# Editing an antibody Fv against an antibiotic biosynthesis monooxygenase

## The starting design

The target was an antibiotic biosynthesis monooxygenase from the PVC group of bacteria, and the binder was an antibody Fv. A model judged each edit's effect on binding, so all structures and outcomes here were computed rather than measured.

Target sequence: MICVIATIEVAAGRRDELLALFRNLVPKVRAEDGCIEYAPLIDAPGGLAAQAPPNENSLVILEKWESLDALKAHLKTIHMAEYFEQAEQLRLSMELRILRPALE

Starting design: VH: EVQLVESGGGLVQPGGSLRLSCAASGFTQTYYIDHWVRQAPGKGLEWIGEILSEFGLINVHEKFKDRFTISVDKAKNSAYLQMNSLRAEDTAVYYCTRAVKIGGILFVLDVWGQGTLVTVSS VL: DIQLTQSPSSLSASVGDRVTITCRASESLELNGYTYLQWYQQKPGKAPKLLIYAASRLLSGVPSRFSGSGSGTDFTLTISSLQPEDFATYYCQQDKINVTFGQGTKLEIK

Predicted starting complex, target first:
């Protein structure tokens, strides 16, 4: 099992446009072989001092895949290609963390 | 009018290094996969590896992973194959090919360069 | 690696003949509703040319005498009436996991 945290820096004021693209993309990703979880997330009002300051121009994608091969296959799908081309002007940057369980 | 042009092939001694270039022109897609494939004289096609235009995803076959690396320069619309510790069995024609979306359904190795010959001989 | 085995390795045929070439994969090439199998033609000294993608879809500009069929692990390329320009080597190729080519089938004039 592979966990992925994708953090997307979004062009100012354009996060709702990006979320609209994810509304169409998410069902297609969740139907992929080896997809366990695929969820766009934004900051919630946590009320905790330890919480990092909310960022209205940030979007986090929480992903779980059965294997690294499933993740690699996901990145080669047509719906990912279409999403990336559609989102080109909305994304300023993206960072991926590929993680695995540290504890049994 | 899409085109891939390989360059950098030539004669090199065993243990040497060579850097192959693949210059792309005429493409409009921004999400694509570049591949390197070789063919030894009289032999079949052998895949070396790939690089996705996004994410920095590089996948080199385990056979070559410790000697060959793949990179891209998006500003120059070029891909590169760095080959180190070359051996006689690396003698081949080296092709670059770009997998682009075809028919709205799949990435397919559709566009190929002409190939560049690498000869490893003492 | 997914292995692709072509049959036959070579054959001789005459202009006008119907020819079939088979490709067997060591595991299914089906993924996410698509079939990850292509067919290529290669003439001596030239780069491979794509003929068929997704097992059965003819690339635009390829003559209609070429057709592909099959699913799962078993695939066929058919040339319905050979022309002089069809004498070449043919490869199947998968890209479900990495990329693998079959060993090739050399089609020669009888």
């Amino acid at each position: 099992m592979i966990c992925v945290i994708a953090t997307i820096e979004v062009a100012a004021g354009r996060r709702d446009e990006l979320l609209a693209l994810f509304r169409n993309l998410v069902p297609k990703v969740r139907a992929e072989d080896g997809c366990i979880e695929y969820a766009p997330l934004i900051d919630a009002p946590g009320g905790l001092a330890a919480q990092a300051p909310p960022n209205e121009n940030s979007l986090v994608i929480l992903e779980k895949w059965e294997s690294l091969d499933a993740l690699k296959a996901h990145l080669k799908t047509i719906h990912m290609a279409e999403y990336f081309e559609q989102a080109e002007q909305l994304r300023l940057s993206m960072e991926l963390r590929i993680l695995r369980p540290a504890l049994e | 009018e899409v085109q891939l042009v390989e360059s950098g092939g030539g004669l090199v001694q065993p243990g040497g290094s060579l850097r192959l270039s693949c210059a792309a022109s005429g493409f409009t897609q921004t999400y694509y996969i570049d591949h390197w494939v070789r063919q030894a004289p009289g032999k079949g096609l052998e895949w070396i590896g790939e690089i996705l235009s996004e994410f920095g995803l590089i996948n080199v076959h385990e056979k070559f992973k410790d000697r060959f690396t793949i990179s891209v320069d998006k500003a120059k619309n070029s891909a590169y194959l760095q080959m180190n510790s070359l051996r006689a069995e690396d003698t081949a024609v080296y092709y670059c090919t770009r997998a682009v979306k075809i028919g709205g359904i799949l990435f397919v190795l559709d566009v190929w360069g002409q190939g560049t010959l690498v000869t490893v001989s003492s | 690696d997914i292995q692709l085995t072509q049959s036959p390795s070579s054959l001789s045929a005459s202009v006008g003949d119907r020819v079939t070439i088979t490709c067997r994969a060591s595991e299914s090439l089906e993924l996410n509703g698509y079939t990850y199998l292509q067919w290529y033609q290669q003439k001596p000294g030239k780069a491979p040319k794509l003929l068929i993608y997704a097992a059965s879809r003819l690339l635009s500009g390829v003559p209609s005498r070429f057709s592909g069929s099959g699913s799962g692990t078993d695939f066929t390329l058919t040339i319905s009436s050979l022309q002089p320009e069809d004498f070449a080597t043919y490869y199947c190729q998968q890209d479900k996991i990495n990329v693998t080519f079959g060993q090739g089938t050399k089609l020669e004039i009888k």

Residues are numbered sequentially along each chain. Binder residues carry the prefix VH or VL, and unprefixed residues belong to the target.

The Fv sat mainly on a helical surface. In CDR-H1, VH Y31 hydrogen-bonded to the backbone of L75 and lay against A81, F84 and E85, while VH I33 met K76. In CDR-H2, VH E50 formed a salt bridge with K76, VH L52 touched L75, VH E54 touched F84 and VH L57 touched K72. VH F55 covered L75, F84, M94 and L96.

In CDR-H3, VH K101 rested on I78, and VH F107 spanned K76, I78 and A81. From CDR-L1, VL L31 and VL N32 reached the target loop bearing E32 and D33.

Each candidate was made from the incumbent, the best design so far, and compared with it.

## VH L52I

VH L52I gave no change in predicted binding. Isoleucine rested against L75 as leucine had, suggesting that this hydrophobic contact tolerated a shifted branch point. The incumbent stayed.

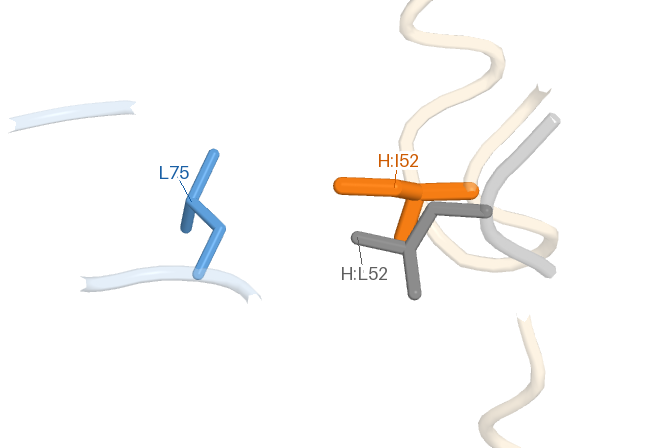
VH L52I beside target L75, with the old side chain gray, the new one orange and target residues blue. Each close-up shows one of several predicted models, with close polar atoms joined by dashes; only those that persist from model to model count as bonds in the text.

## VH Q29L and VH T30S

Relative to the incumbent, VH Q29L with VH T30S made the predicted interaction far weaker. No reliable pose emerged. Both original CDR-H1 residues had only grazed E85, with VH T30 also brushing E88, so their contacts did not explain the loss. Neither edit was kept.

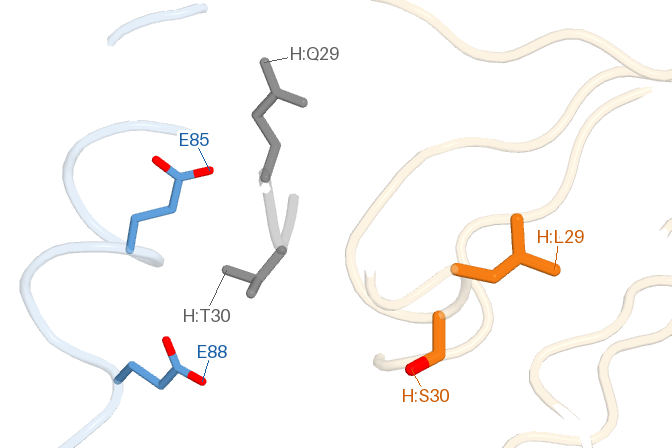
VH Q29L and VH T30S near E85 and E88, with the candidate laid onto the earlier pose.

## VH I33A and VH E50R

VH I33A with VH E50R was predicted to reduce affinity sharply. The model could not place this candidate with confidence. Both positions had engaged K76: alanine shortened a hydrophobic contact, and arginine put a positive charge where an acid had paired with the lysine. Either could have been responsible, and both were dropped.

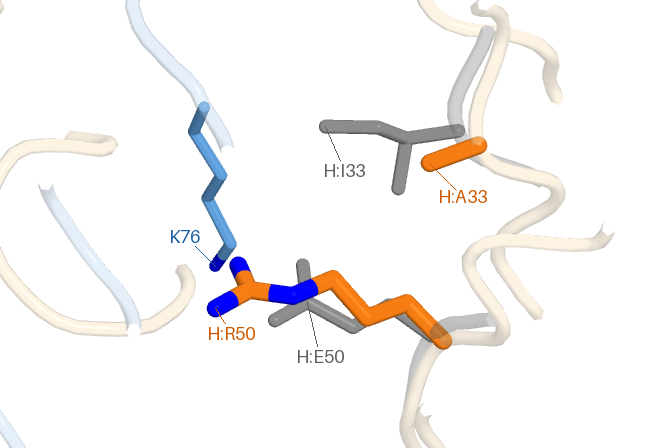
VH I33A and VH E50R near K76, with the candidate laid onto the earlier pose.

## VH Y31T

The VH Y31T candidate was expected to bind far worse. It had no dependable pose. Threonine retains a hydroxyl, but was probably too short to reach the L75 backbone while covering A81, F84 and E85. Tyrosine stayed.

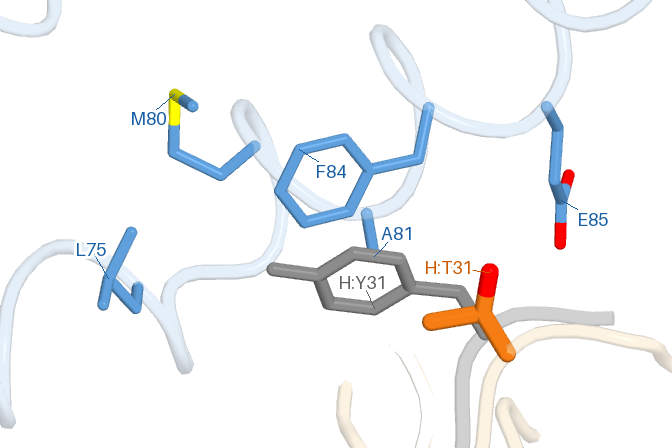
VH Y31T with L75, M80, A81, F84 and E85.

## VH E50A and VH F107T

VH E50A with VH F107T gave a worse predicted binder. Alanine lost the K76 salt bridge, and threonine touched K76 but lost I78 and A81. New contacts with K76, from VH L106 and through a backbone hydrogen bond from VL D95, apparently did not compensate. The edits' separate costs were unknown, and both were discarded.

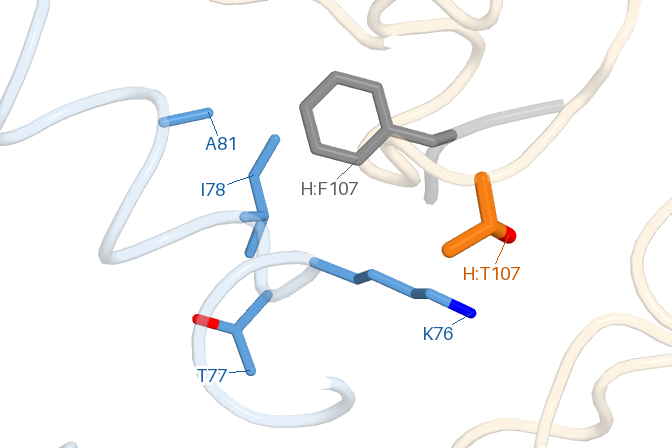
VH F107T with K76, T77, I78 and A81.

## VH Y31I

VH Y31I weakened the modelled interaction. Isoleucine kept contact with F84 but lost A81, E85 and the hydrogen bond to L75. Hydrophobic character alone seemed insufficient here, and the incumbent stood.

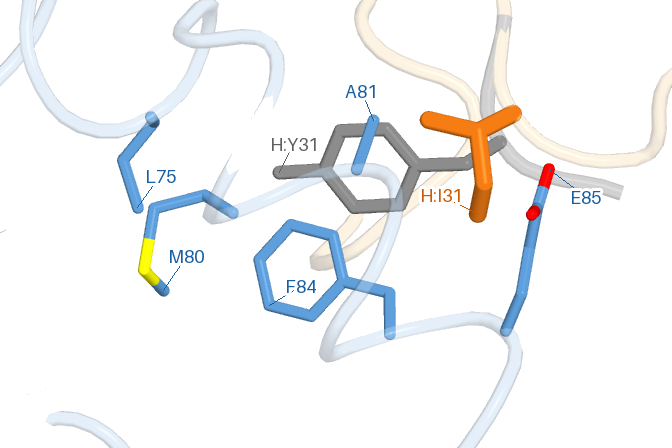
VH Y31I with L75, M80, A81, F84 and E85.

## VH Y31N

VH Y31N lowered predicted affinity. The small amide made no lasting target contact, and the pose shifted. VH E50 and VH L52 gained packing against K76, and VH I58 a backbone hydrogen bond to K72. However, VH K101 left I78, VH F107 left K76 and VL L31 left D33. The tyrosine, which was retained, may have helped position the whole Fv.

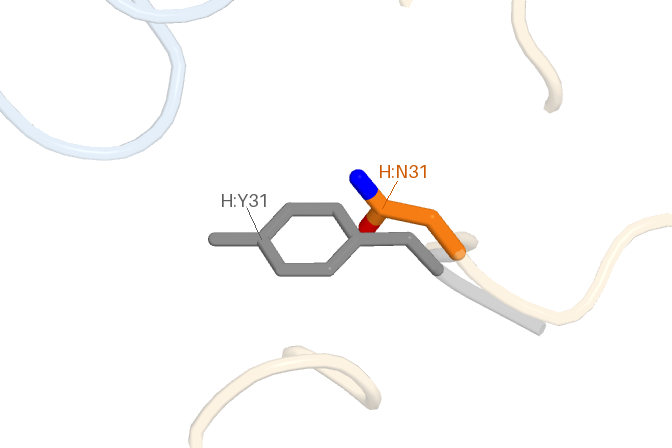
VH Y31N, with the old binder laid onto the new pose and no target residue close enough to draw.

## VH Q29E

The VH Q29E candidate was expected to bind better. Glutamate only grazed E85, as glutamine had, and an acid near another acid offers no obvious advantage. The contacts left the gain unexplained. This candidate became the incumbent.

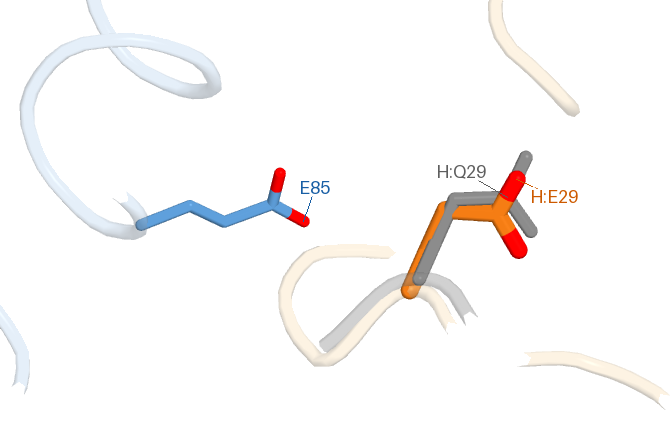
VH Q29E beside E85.

## VH L52W and VH F55W

VH L52W with VH F55W gave a far worse predicted binder. No credible pose was found. In the incumbent, VH L52 only brushed L75, while VH F55 covered L75, F84, M94 and L96. Two indole rings may have overcrowded this patch, though neither was tested alone. Both were rejected.

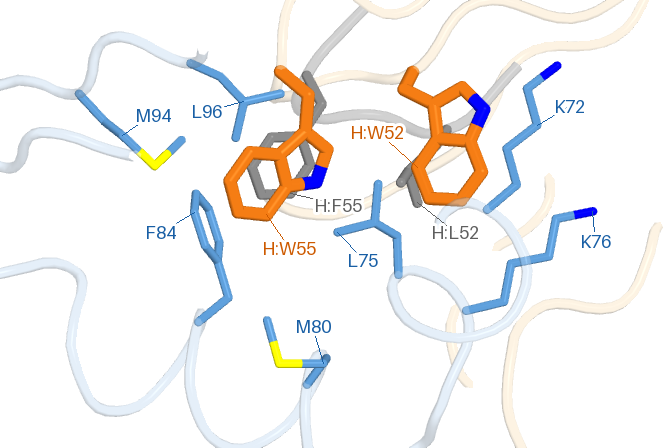
VH L52W and VH F55W with K72, L75, K76, M80, F84, M94 and L96.

## VH E29D

VH E29D made the predicted interaction neither stronger nor weaker. Where glutamate had grazed E85, aspartate placed its negative charge close to that acid. VH K101 also switched its salt bridge from E82 to E85, perhaps offsetting the repulsion. Glutamate was retained.

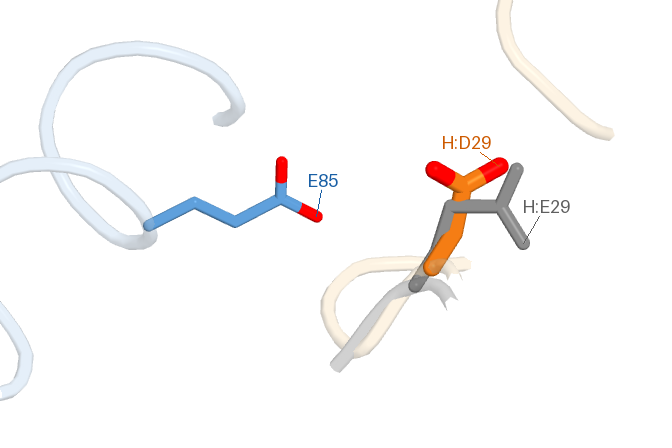
VH E29D beside E85.

## VH Y31I and VH L57M

VH Y31I with VH L57M greatly reduced modelled affinity. Methionine touched K72 and L75, as leucine did in the incumbent, but isoleucine kept only F84 of the tyrosine's partners. The pose shifted: VH T30 lost a backbone hydrogen bond to E85, and VH K101 left I78 and traded E82 for E85. VH E54 gained a salt bridge with R91, and VH E50 packed against K76.

VH Y31I had already been unfavorable alone, but on a different incumbent, so the methionine's share remained uncertain. Neither edit was kept.

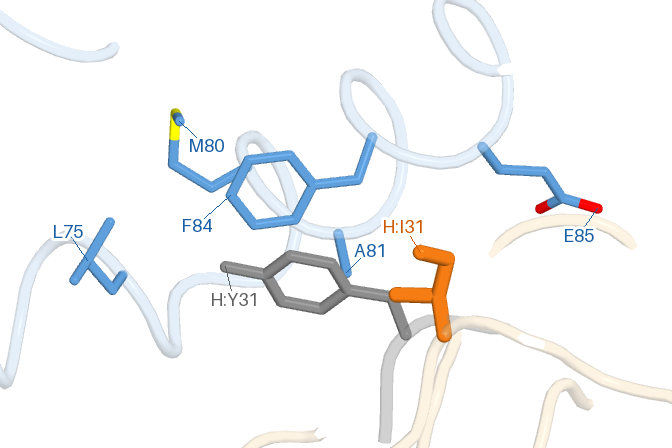
VH Y31I with L75, M80, A81, F84 and E85.

## VH Y31Q

The VH Y31Q candidate was expected to bind far worse. Glutamine merely skimmed A81, F84 and E85, and the position's hydrogen bonds to L75 and E85 disappeared. In the shifted pose, VH K101 lost I78 and E82, and VL E27 approached the like-charged D33, although contacts formed with K72 and K76. A flexible amide apparently could not replace the broad ring, and tyrosine stayed.

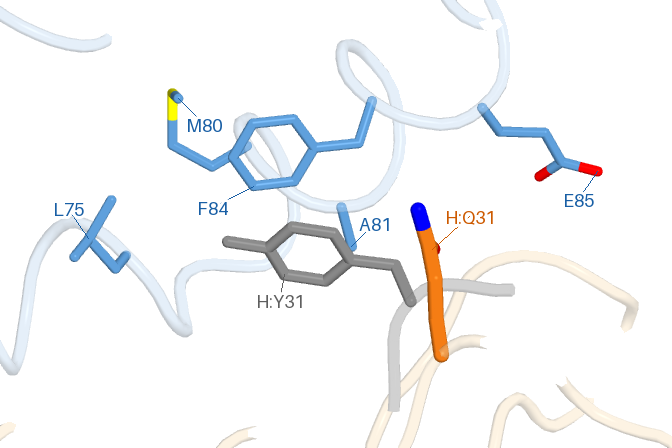
VH Y31Q with L75, M80, A81, F84 and E85.

## VH G104I and VL L31V

VH G104I with VL L31V gave a worse predicted binder. Isoleucine in CDR-H3 only grazed I78, as glycine had, while the shorter valine lost its hold on D33. The hydrogen bond from VL N32 to the D33 backbone and the salt bridge from VH K101 to E82 also vanished. A loosened grip on the target loop was a plausible cause, but neither edit was isolated. The incumbent stood.

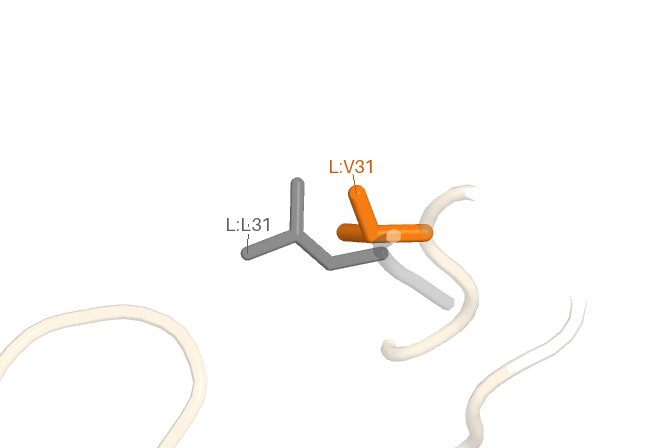
VL L31V, with the old binder laid onto the new pose and no target residue close enough to draw.

## VH F107Y

VH F107Y made the computed interaction far weaker. The ring kept I78 and A81 but lost K76. VH T30 and VH Y31 lost contacts with E85, while VH T30 gained E88 and VH E54 paired with R91. The added hydroxyl may have fitted poorly against this largely nonpolar surface. Phenylalanine was retained.

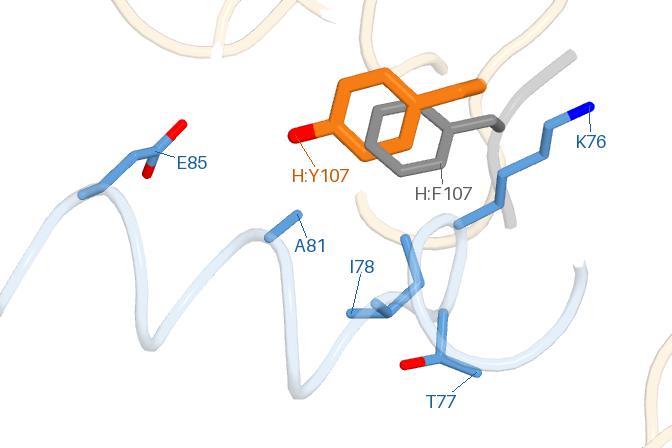
VH F107Y with K76, T77, I78, A81 and E85.

## VH F55V and VH L106M

VH F55V with VH L106M enhanced predicted affinity. Valine kept L75 and F84 but gave up M94 and L96, and methionine in CDR-H3 brushed I78 as leucine had. Salt bridges formed from VH E54 to R91 and from VH K101 to E85, while VH T30 and VH Y31 lost their E85 contacts.

The smaller valine may have let the Fv settle differently. However, both bridges had also appeared in a poorer candidate, so they were not a sufficient explanation, and neither edit could be credited alone. Both joined VH Q29E in the new incumbent.

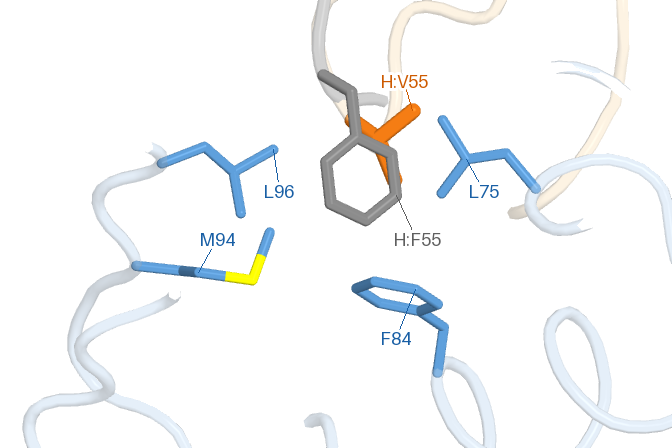
VH F55V with L75, F84, M94 and L96.

## VL N32H

The VL N32H candidate was expected to bind worse. Histidine still lay against E32 and D33 and hydrogen-bonded to the D33 backbone. A second backbone hydrogen bond to D33 was lost, as was the contact from VL L31. The compact amide seemed to fit this loop better and was kept.

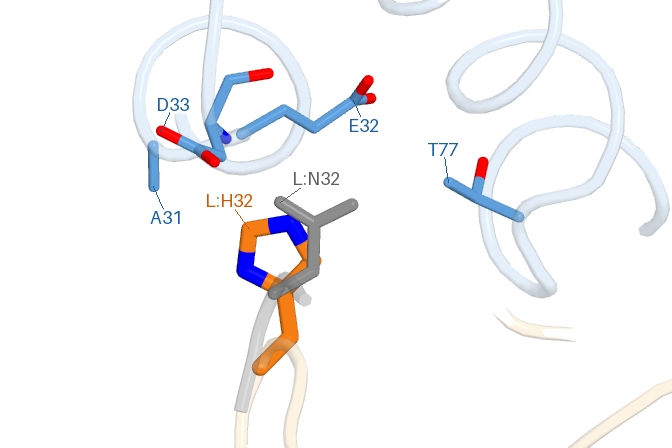
VL N32H with A31, E32, D33 and T77.

## VH G104S

VH G104S gave essentially no change in predicted binding. Glycine had grazed I78, and serine grazed both I78 and E82 without forming a firm contact. This peripheral position appeared to tolerate a small polar group. The incumbent stayed.

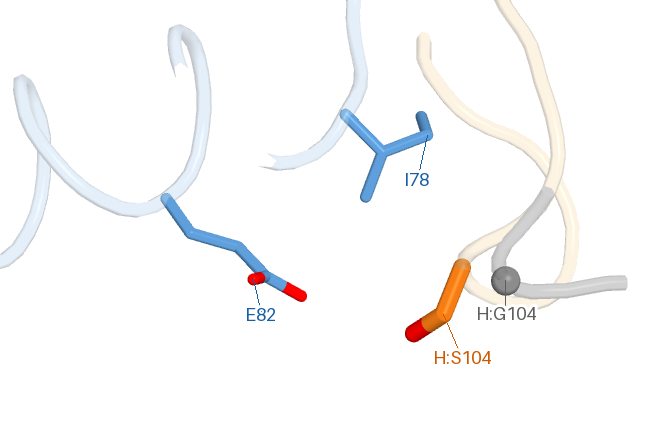
VH G104S with I78 and E82.

## VH M106G

VH M106G weakened the predicted interaction. Both residues only brushed I78, and the candidate even gained contacts from VH T30 to E88 and from VH V55 to M94. The contacts did not account for the loss, though glycine may have made CDR-H3 too flexible. Methionine was retained.

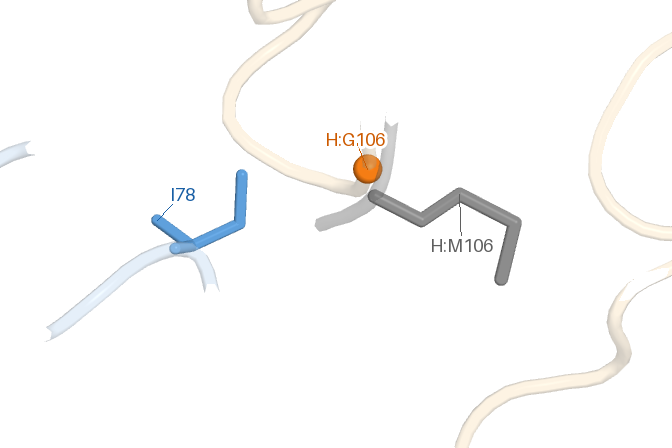
VH M106G beside I78.

## The final design and what the target wants

The best design carried VH Q29E, VH F55V and VH L106M. It was predicted to bind far better than the starting design, with moderate confidence in the modelled interface.

Final design: VH: EVQLVESGGGLVQPGGSLRLSCAASGFTETYYIDHWVRQAPGKGLEWIGEILSEVGLINVHEKFKDRFTISVDKAKNSAYLQMNSLRAEDTAVYYCTRAVKIGGIMFVLDVWGQGTLVTVSS VL: DIQLTQSPSSLSASVGDRVTITCRASESLELNGYTYLQWYQQKPGKAPKLLIYAASRLLSGVPSRFSGSGSGTDFTLTISSLQPEDFATYYCQQDKINVTFGQGTKLEIK

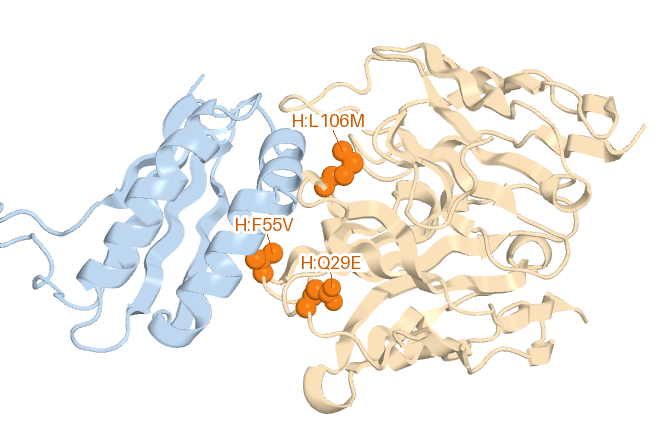
The final complex, with the target pale blue, the binder pale orange and side chains that differ from the start as orange spheres.

The predictions favored two aromatic anchors on the helical surface. VH Y31 supplied a ring against A81 and F84 and a hydrogen bond to the L75 backbone, and every replacement tried fared worse. VH F107 covered K76, I78 and A81, where even an added hydroxyl was costly.

Around L75 and F84, modest hydrophobic side chains sufficed: leucine or isoleucine at VH 52, and valine at VH 55, tested only alongside VH M106. The paired tryptophans were strongly disfavored.

Charges on the binder complemented the target, with VH E50 facing K76, VH E54 facing R91 and VH K101 facing E85. The evidence for keeping VH E50 and VH I33 came only from paired edits. At the edges, the predictions favored an acid at VH 29, glycine or serine at VH 104, methionine over glycine at VH 106, and VL L31 with VL N32 against the E32–D33 loop.

The changes to avoid, on these predictions, were replacing either aromatic anchor, crowding the L75 patch, stripping the partners of K76 and loosening the contacts with D33.